# Reading a minibinder interface on a sarcosine oxidase gamma subunit

The surface covered here spans the target's N-terminal strand and adjoining loops, a neighbouring strand, and one face of its C-terminal helix. The target is a sarcosine oxidase subunit gamma family protein from Sphingobium sp., and the binder is a 65-residue miniprotein with two helices joined by a long loop. All structures and outcomes below are model predictions, not experimental results.

Target sequence: MADNCTLSPLGWRGLWDVTLASGPWRDADEAVLRQPADGRLVFAAAPHRRLVIARRDAPGPALDDLPARLVDVSDNWRVLEITGSGGRELLARGVEIDISPSALPIGGVCQTICAGVPVIVHALDDATIELFITASYAPWLAKWLAASLWVMTGRAG

Starting binder sequence: MTREEAREEIEEIPEEFEDMVDNFAEALEDNSSDDPEEVSFSAKTVGKSGKKMEKLMELLDELDS

The predicted pose of the binder on its target:
Amino acid sequence: MADNCTLSPLGWRGLWDVTLASGPWRDADEAVLRQPADGRLVFAAAPHRRLVIARRDAPGPALDDLPARLVDVSDNWRVLEITGSGGRELLARGVEIDISPSALPIGGVCQTICAGVPVIVHALDDATIELFITASYAPWLAKWLAASLWVMTGRAG
Amino acid sequence: MTREEAREEIEEIPEEFEDMVDNFAEALEDNSSDDPEEVSFSAKTVGKSGKKMEKLMELLDELDS
């Protein structure tokens, strides 16, 4: 399990912060953010804030007449892919919440702290986790993730 | 895990991995990797390198005797 884990930078992703002028997002209005249906994620960062995450070069969400502000925050985040069956075990060493499959099922997204760094964790499938890290902390957390992998697999005890 | 505990684990990384870890961290910071295999960090790579280092240390000990 622990010997099957790879950490891969994914490169640029389009990320947009979409904030309503007042009040919480309603389900019908939030549906607009999921267009186009290209596999993009909509993460509820707060009642009035959504983070839209798409592929590189994908268009940002169209707001129509919604009273919201759209800010491109792609440069504020970094995306790391954790592949292999050991990925949840690796992250569990640093995160402050339960990320077992029962607490964070496939398709689940959560915001938490990992090794003192704010992150968003997305369980893409049974062997793939996408980790979103604020850009200012990303190089440091990358070093800790590498160290954590060394502790799990390479340390000569 | 606290930030301080994590820093201690980072400090335990053997010197022979420093360049690999720095390259990995730089690739994530630069956000523009076209070749993820060159910048990826895997359990298999760590395990193989650790065994090679142990063997080298054993050989160096033999030369000192």

Each variant is compared with the parent sequence, meaning the best design so far. Substitutions are always in the binder.

## From the Pro9 patch to the C-terminal helix

Problem: Do you estimate that methionine 1 to histidine with leucine 28 to tyrosine strengthens, weakens or preserves binding?

Solution: Weakens it greatly, by this estimate. In the parent, terminal Met1 touches target Trp144, while first-helix Leu28 nestles among target Pro9, Arg78, Leu80 and Ala138. The variant cannot be placed confidently. Tyrosine may be too bulky for that site, but neither substitution is tested alone. Both are dropped.

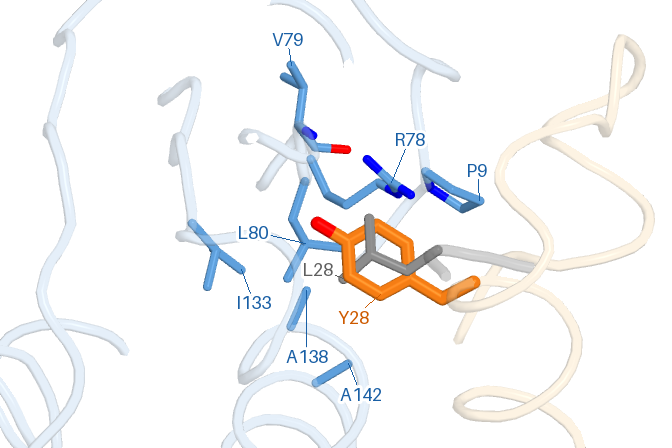
Leucine 28 to tyrosine near target Pro9, Arg78, Leu80 and Ala138, with the old side chain gray, the new one orange and target residues blue. Throughout, dashed lines are the polar contacts of just the one model drawn; some don't hold up in repeat predictions, and the text doesn't count them.

Problem: Tag serine 32 to leucine, phenylalanine 41 to leucine and glycine 50 to serine, together, as better, worse or a tie.

Solution: Better, in the prediction. In the loop, position 32 still only grazes target Gly11. Leu41 gives up packing against target Leu7 but retains its backbone hydrogen bond there and its contacts with Ala146 and Leu149. In the second helix, Ser50 gains a hydrogen bond to the target's Gly154 backbone, which glycine did not make. Credit cannot be divided, and all three enter the parent sequence.

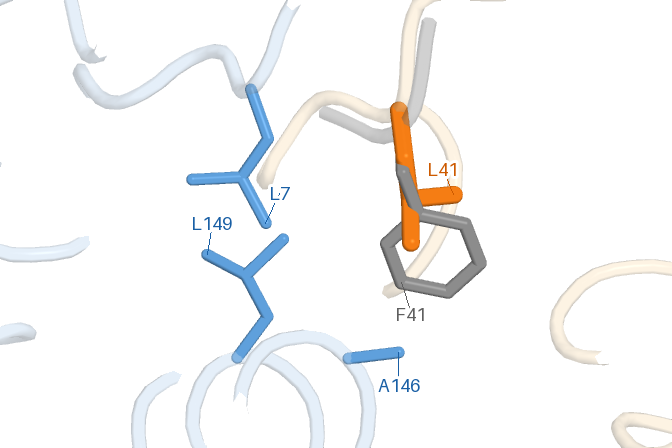
Phenylalanine 41 to leucine beside target Leu7, Ala146 and Leu149.

Problem: Will valine 46 to alanine let the binder engage the target more strongly?

Solution: No, less strongly, the model predicts. From the second helix, Val46 touches target Leu149 and Trp150, whereas alanine reaches only Trp150. A lone methyl group probably covers too little of this hydrophobic surface. Valine stays.

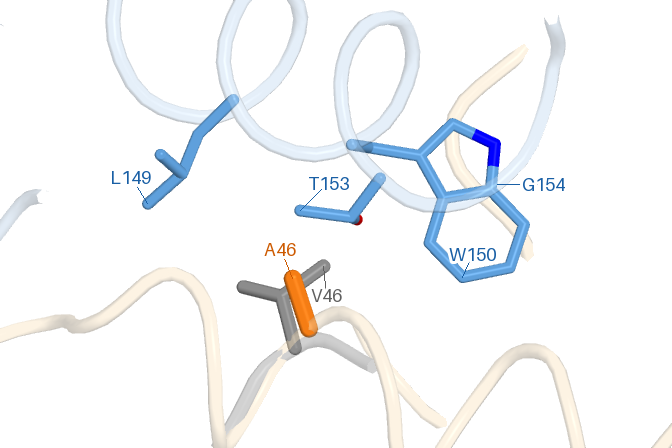
Valine 46 to alanine beside target Leu149 and Trp150.

Problem: Is alanine 6 to isoleucine tolerated without loss of affinity?

Solution: Yes, and predicted affinity even improves. Ala6, early in the first helix, touches target Ala115, Trp140 and Trp144, yet isoleucine makes no lasting contact. Binder Met1 and Arg3 also lose contacts, while Ile13 gains target Trp150, Phe17 gains Ala146 and Ala43 gains Cys5. The benefit may therefore come indirectly, from a shift in how the binder sits. Ile6 is kept.

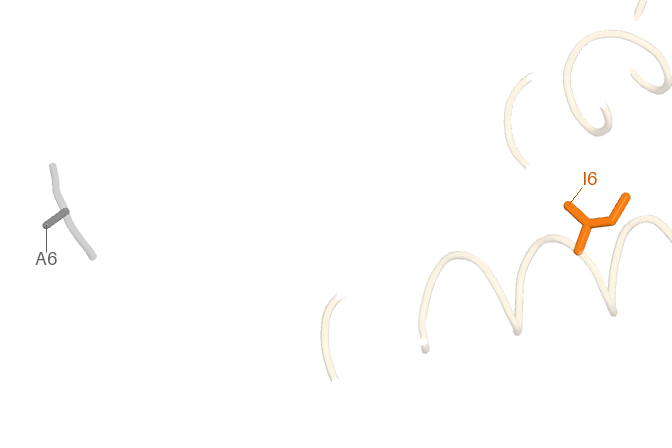
Alanine 6 to isoleucine, with the old binder laid onto the new pose and no target residue close enough to draw.

Problem: Does leucine 41 to tryptophan with serine 50 to lysine affect binding?

Solution: It seems to: predicted binding weakens sharply. Trp41 adds contacts with target Leu7 and Leu149 and a hydrogen bond to the Ala146 backbone. Lys50 hydrogen-bonds to the target's Trp150 and Thr153 backbones but loses serine's bond to Gly154. Binder Ile13, Phe17 and Ala43 lose their newly gained contacts, suggesting that the larger side chains push the binder out of position. Neither is kept.

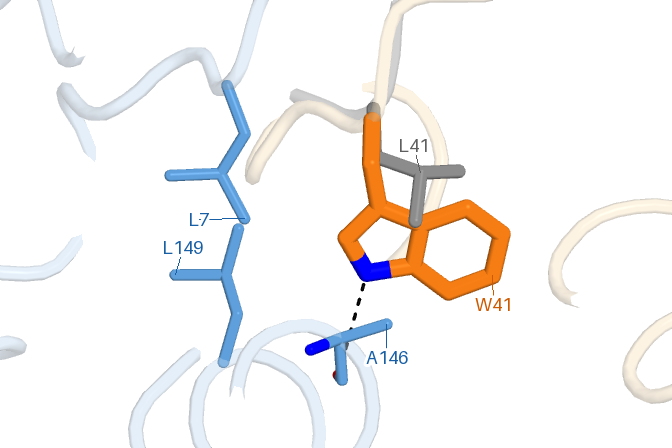
Leucine 41 to tryptophan beside target Leu7, Ala146 and Leu149.

## The rim of the interface

Problem: What is your best estimate for glutamate 54 to aspartate: stronger, weaker or preserved binding?

Solution: Preserved, by this estimate. Glu54, in the second helix, rests against target Gly154. The shorter aspartate retains the charge and just brushes Gly154 and Arg155, so the original contact probably contributes little. The parent is unchanged.

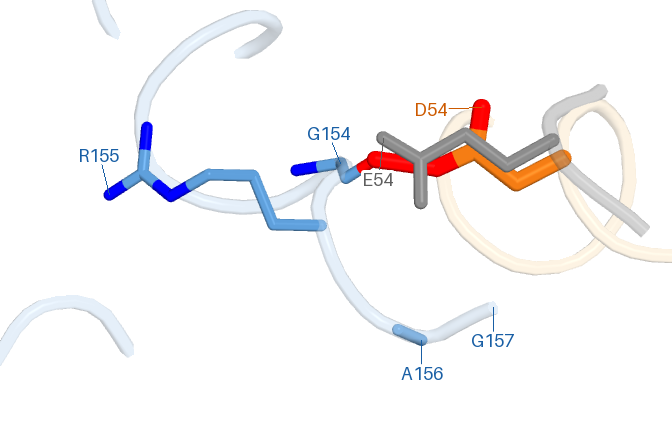
Glutamate 54 to aspartate near target Gly154 and Arg155.

Problem: Is the alanine 25 to valine variant better, worse or a tie?

Solution: A predicted tie. Either residue at this first-helix position lies against target Pro139 and Lys143. Binder Asp22 loses its salt bridge to Lys143, which is either dispensable or offset by valine's extra nonpolar surface. The parent retains alanine.

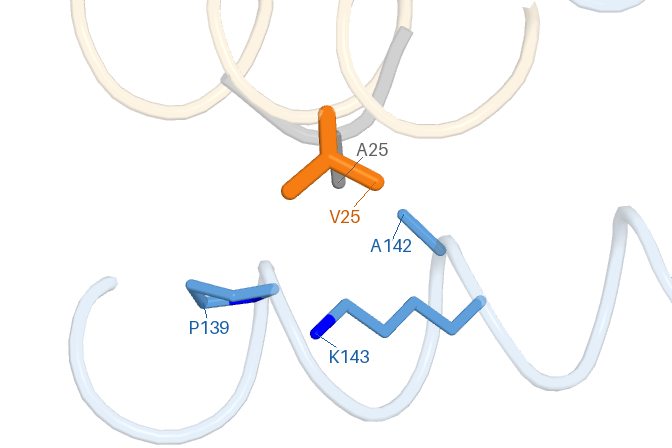
Alanine 25 to valine beside target Pro139 and Lys143.

Problem: Will alanine 43 to glycine tighten the binder's hold?

Solution: No, the predicted hold is about as strong. At the start of the second helix, glycine loses packing against target Asp3 and Cys5 but preserves the backbone hydrogen bond to Cys5. Binder Lys44 adds another to Asp3. Backbone pairing seems to matter more here than the methyl group. The substitution is not adopted.

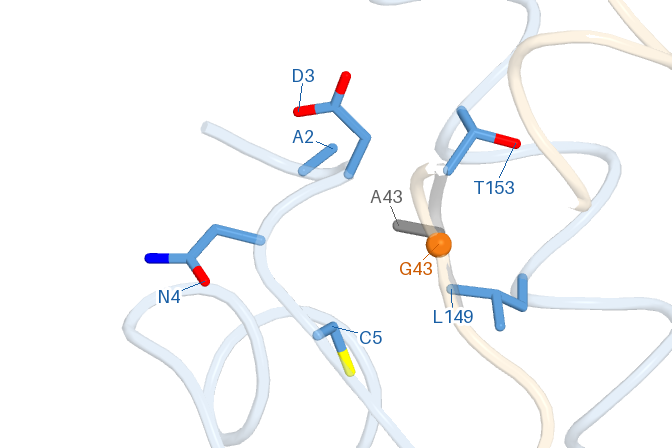
Alanine 43 to glycine near target Asp3 and Cys5.

## The first helix and the Trp150 face

Problem: Are phenylalanine 17 to tyrosine, leucine 28 to phenylalanine and serine 42 to arginine tolerated together?

Solution: No, predicted affinity falls steeply. In the parent, first-helix Phe17 covers target Ala146 and Trp150, Leu28 fills the site by Pro9, and loop Ser42 touches Thr6. The model finds no reliable arrangement for the variant. A ring at 28 again accompanies a large loss, though either other substitution could be responsible. All are dropped.

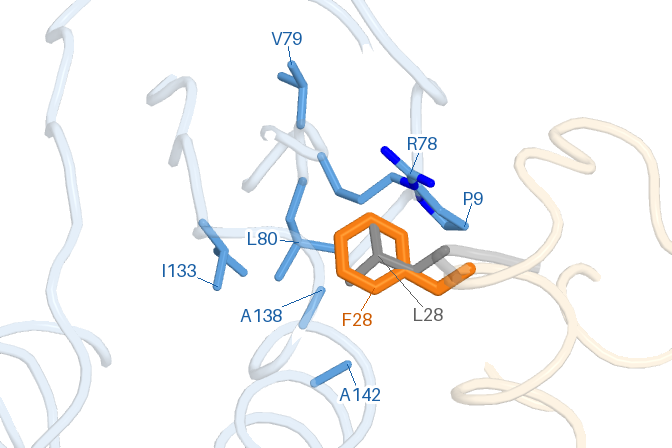
Leucine 28 to phenylalanine near target Pro9, Arg78, Leu80 and Ala138.

Problem: Tell me whether proline 14 to tryptophan, alanine 43 to glycine and glutamate 54 to aspartate together affect binding.

Solution: They seem to: predicted binding improves. Pro14 has no stable contact in the parent, while Trp14 skims target Trp150. Gly43 and Asp54 shed packing as before, and binder Ser50 trades hydrogen bonds to target Thr153 and Gly154 for one to the Trp150 backbone. Since Gly43 and Asp54 each tie alone, the gain likely involves position 14, perhaps because removing proline steadies the first helix. All three are carried forward.

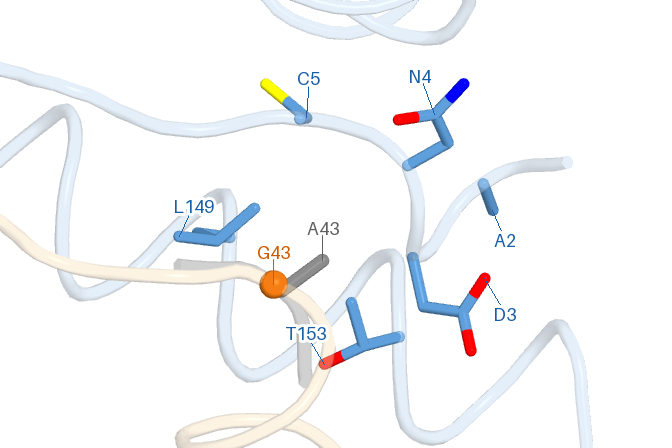
Alanine 43 to glycine beside target Asp3, Cys5 and Thr153.

Problem: Would you expect alanine 27 to serine to strengthen, weaken or preserve binding?

Solution: Preserve it, by this estimate. First-helix Ala27 sits against target Pro9, which the more polar serine scarcely reaches. Meanwhile binder Leu41 regains target Leu149 and Ser50 regains its earlier hydrogen bonds, possibly compensating. Alanine stays.

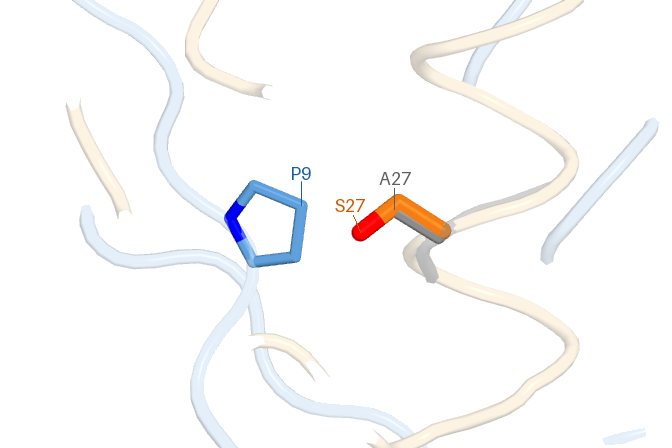
Alanine 27 to serine next to target Pro9.

Problem: Tag phenylalanine 24 to methionine with serine 50 to proline as better, worse or a tie.

Solution: Worse, as modelled. First-helix Phe24 spans target Leu7, Pro9, Leu80 and Ala142, and methionine misses Leu80. Pro50 touches target Trp150 and Gly154 but loses serine's hydrogen bond and may distort the second helix. Either change could explain the loss, and neither is kept.

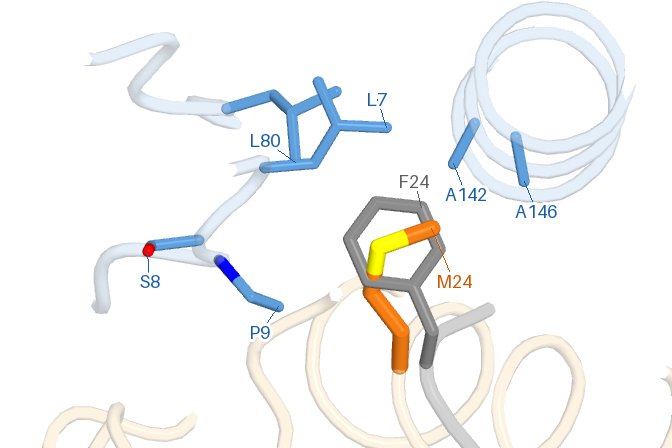
Phenylalanine 24 to methionine among target Leu7, Pro9, Leu80 and Ala142.

Problem: Will glutamate 29 to tryptophan, serine 33 to valine and glycine 43 to tyrosine engage the target more strongly?

Solution: No, about as strongly, in the prediction. Late in the first helix, Trp29 adds target Ala135 to the existing Pro139 contact. Loop Val33 settles against target Pro9 and Gly11, and Tyr43 reaches Asp3, Met152 and Thr153. Backbone hydrogen bonds at 29 and 43 persist, but binder Ile13 loses target Trp150 and Lys44 loses Asp3. Gains and losses may cancel, and the parent stands.

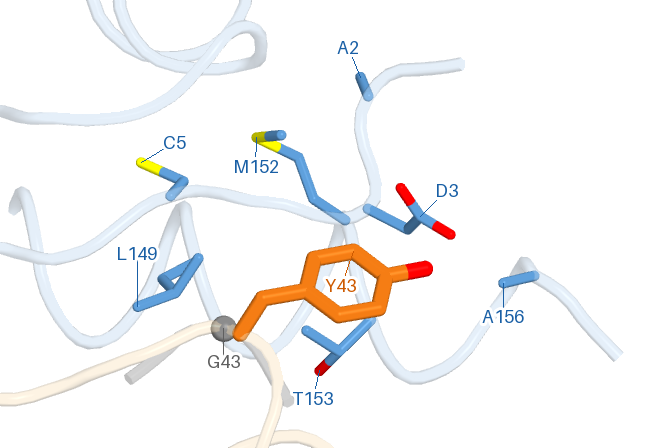
Glycine 43 to tyrosine near target Asp3, Cys5, Met152 and Thr153.

Problem: Is tryptophan 14 to phenylalanine with serine 49 to tyrosine tolerated without loss of affinity?

Solution: Yes, with predicted affinity essentially unchanged. Phe14 loses tryptophan's faint contact with target Trp150, while second-helix position 49 touches Trp150 as either serine or tyrosine. This fits the idea that replacing proline at 14 matters more than the particular ring, although Tyr49 could mask a loss. Neither is adopted.

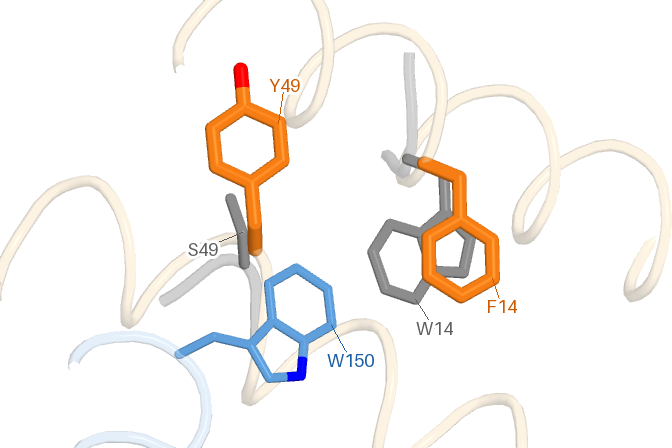
Serine 49 to tyrosine and tryptophan 14 to phenylalanine around target Trp150.

Problem: Do phenylalanine 17 to tyrosine, leucine 28 to lysine and leucine 41 to alanine together affect binding?

Solution: They seem to: predicted binding weakens severely. The parent's contacts from Phe17 to target Trp150, Leu28 to Pro9 and Leu41 to Ala146 give way to an uncertain placement. Adding a hydroxyl, introducing a charge and trimming a side chain could each spoil hydrophobic packing, so no single culprit emerges. All are dropped.

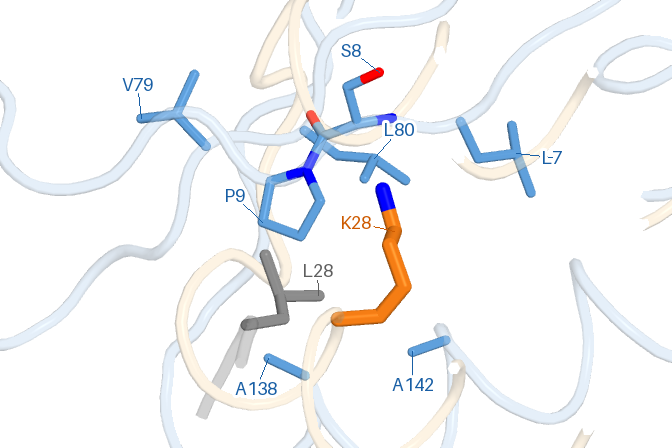
Leucine 28 to lysine near target Pro9, Leu80 and Ala138, with the variant laid onto the earlier design's pose.

## The connecting loop and the second helix

Problem: Estimate whether alanine 25 to valine with asparagine 31 to alanine strengthens, weakens or preserves binding.

Solution: Strengthens, by this estimate. Val25 retains target Pro139 and Lys143. In the loop, Ala31 gives up asparagine's hydrogen bond to the target's Trp12 backbone and its Arg78 contact, while binder Leu32 now lies against target Gly11, Trp12, Arg13 and Asp75. The smaller neighbour may let Leu32 settle. Val25 alone ties in an earlier parent, which points toward Ala31 without proving it. Both are kept.

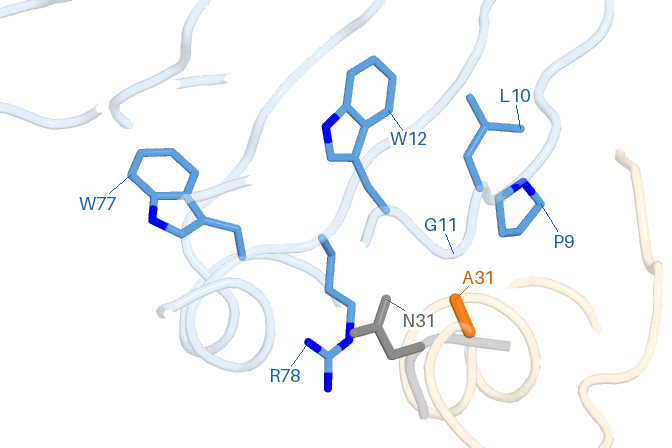
Asparagine 31 to alanine near target Gly11, Trp12 and Arg78.

Problem: Are aspartate 19 to serine, leucine 32 to glutamine and serine 40 to glycine together better, worse or a tie?

Solution: Worse, the model predicts. First-helix position 19 stays clear of the target. Polar Gln32 only grazes target Gly11, Trp12 and Arg56, and Gly40 loses serine's hydrogen bond to target Ser8. Binder Leu28, Leu41 and Ser42 also shed contacts, so a looser loop is a plausible cause. None is kept.

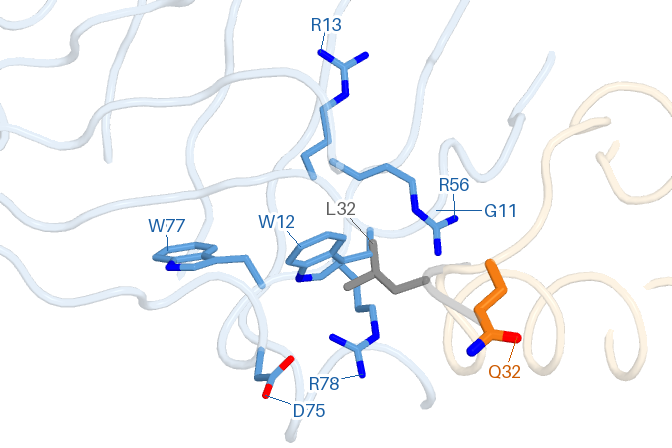
Leucine 32 to glutamine near target Gly11, Trp12, Arg13 and Asp75.

Problem: Will lysine 51 to methionine let the binder engage more strongly?

Solution: No, about as strongly, as computed. Second-helix Lys51 forms a salt bridge with target Asp3, whereas methionine merely brushes Thr153 and Gly154. The charge pair probably adds little, as is common when water competes for it. Lysine stays.

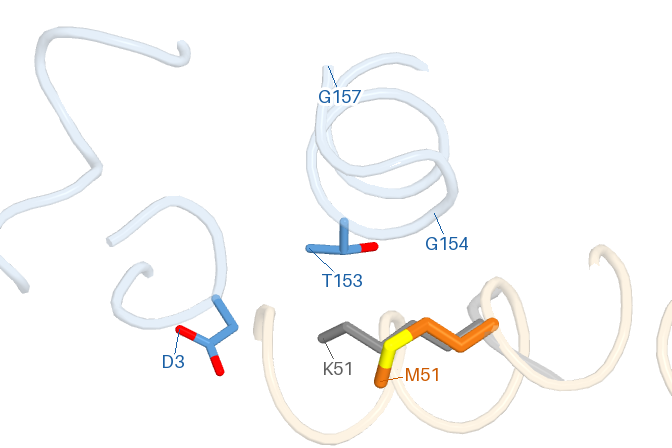
Lysine 51 to methionine near target Asp3, Thr153 and Gly154.

## The whole interface

The best design carries Ile6, Trp14, Val25, Ala31, Leu32, Leu41, Gly43, Ser50 and Asp54. It is predicted to bind far better than the starting design, with a confidently modelled interface.

Final binder sequence: MTREEIREEIEEIWEEFEDMVDNFVEALEDALSDDPEEVSLSGKTVGKSSKKMDKLMELLDELDS

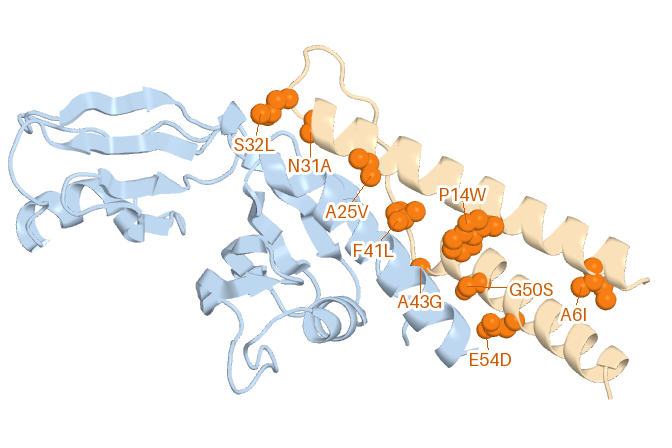
The final complex, with the target pale blue, the binder pale orange and side chains that differ from the start as orange spheres.

The predictions favor hydrophobic coverage of two target patches. Binder Phe24 and Leu28 fill the one around Pro9 and Leu80, while Phe17, Leu41 and Val46 cover Ala146, Leu149 and Trp150. They also favor leucine at 32 beside a small residue at 31, serine at 40 and 50 for hydrogen bonding, and backbone pairing from binder positions 41, 43 and 44 to the target's N-terminal segment. Isoleucine at 6 and a replacement for proline at 14 appear to help indirectly.

The predictions argue against shrinking Val46. With less certainty, because these substitutions come in groups, they disfavor rings or charge at 28, tyrosine at 17, methionine at 24, tryptophan or alanine at 41, lysine or proline at 50, and glutamine at 32 with glycine at 40. Positions 25, 27, 43, 51 and 54 accept the alternatives tried, and extra contacts at the rim do not by themselves improve predicted binding.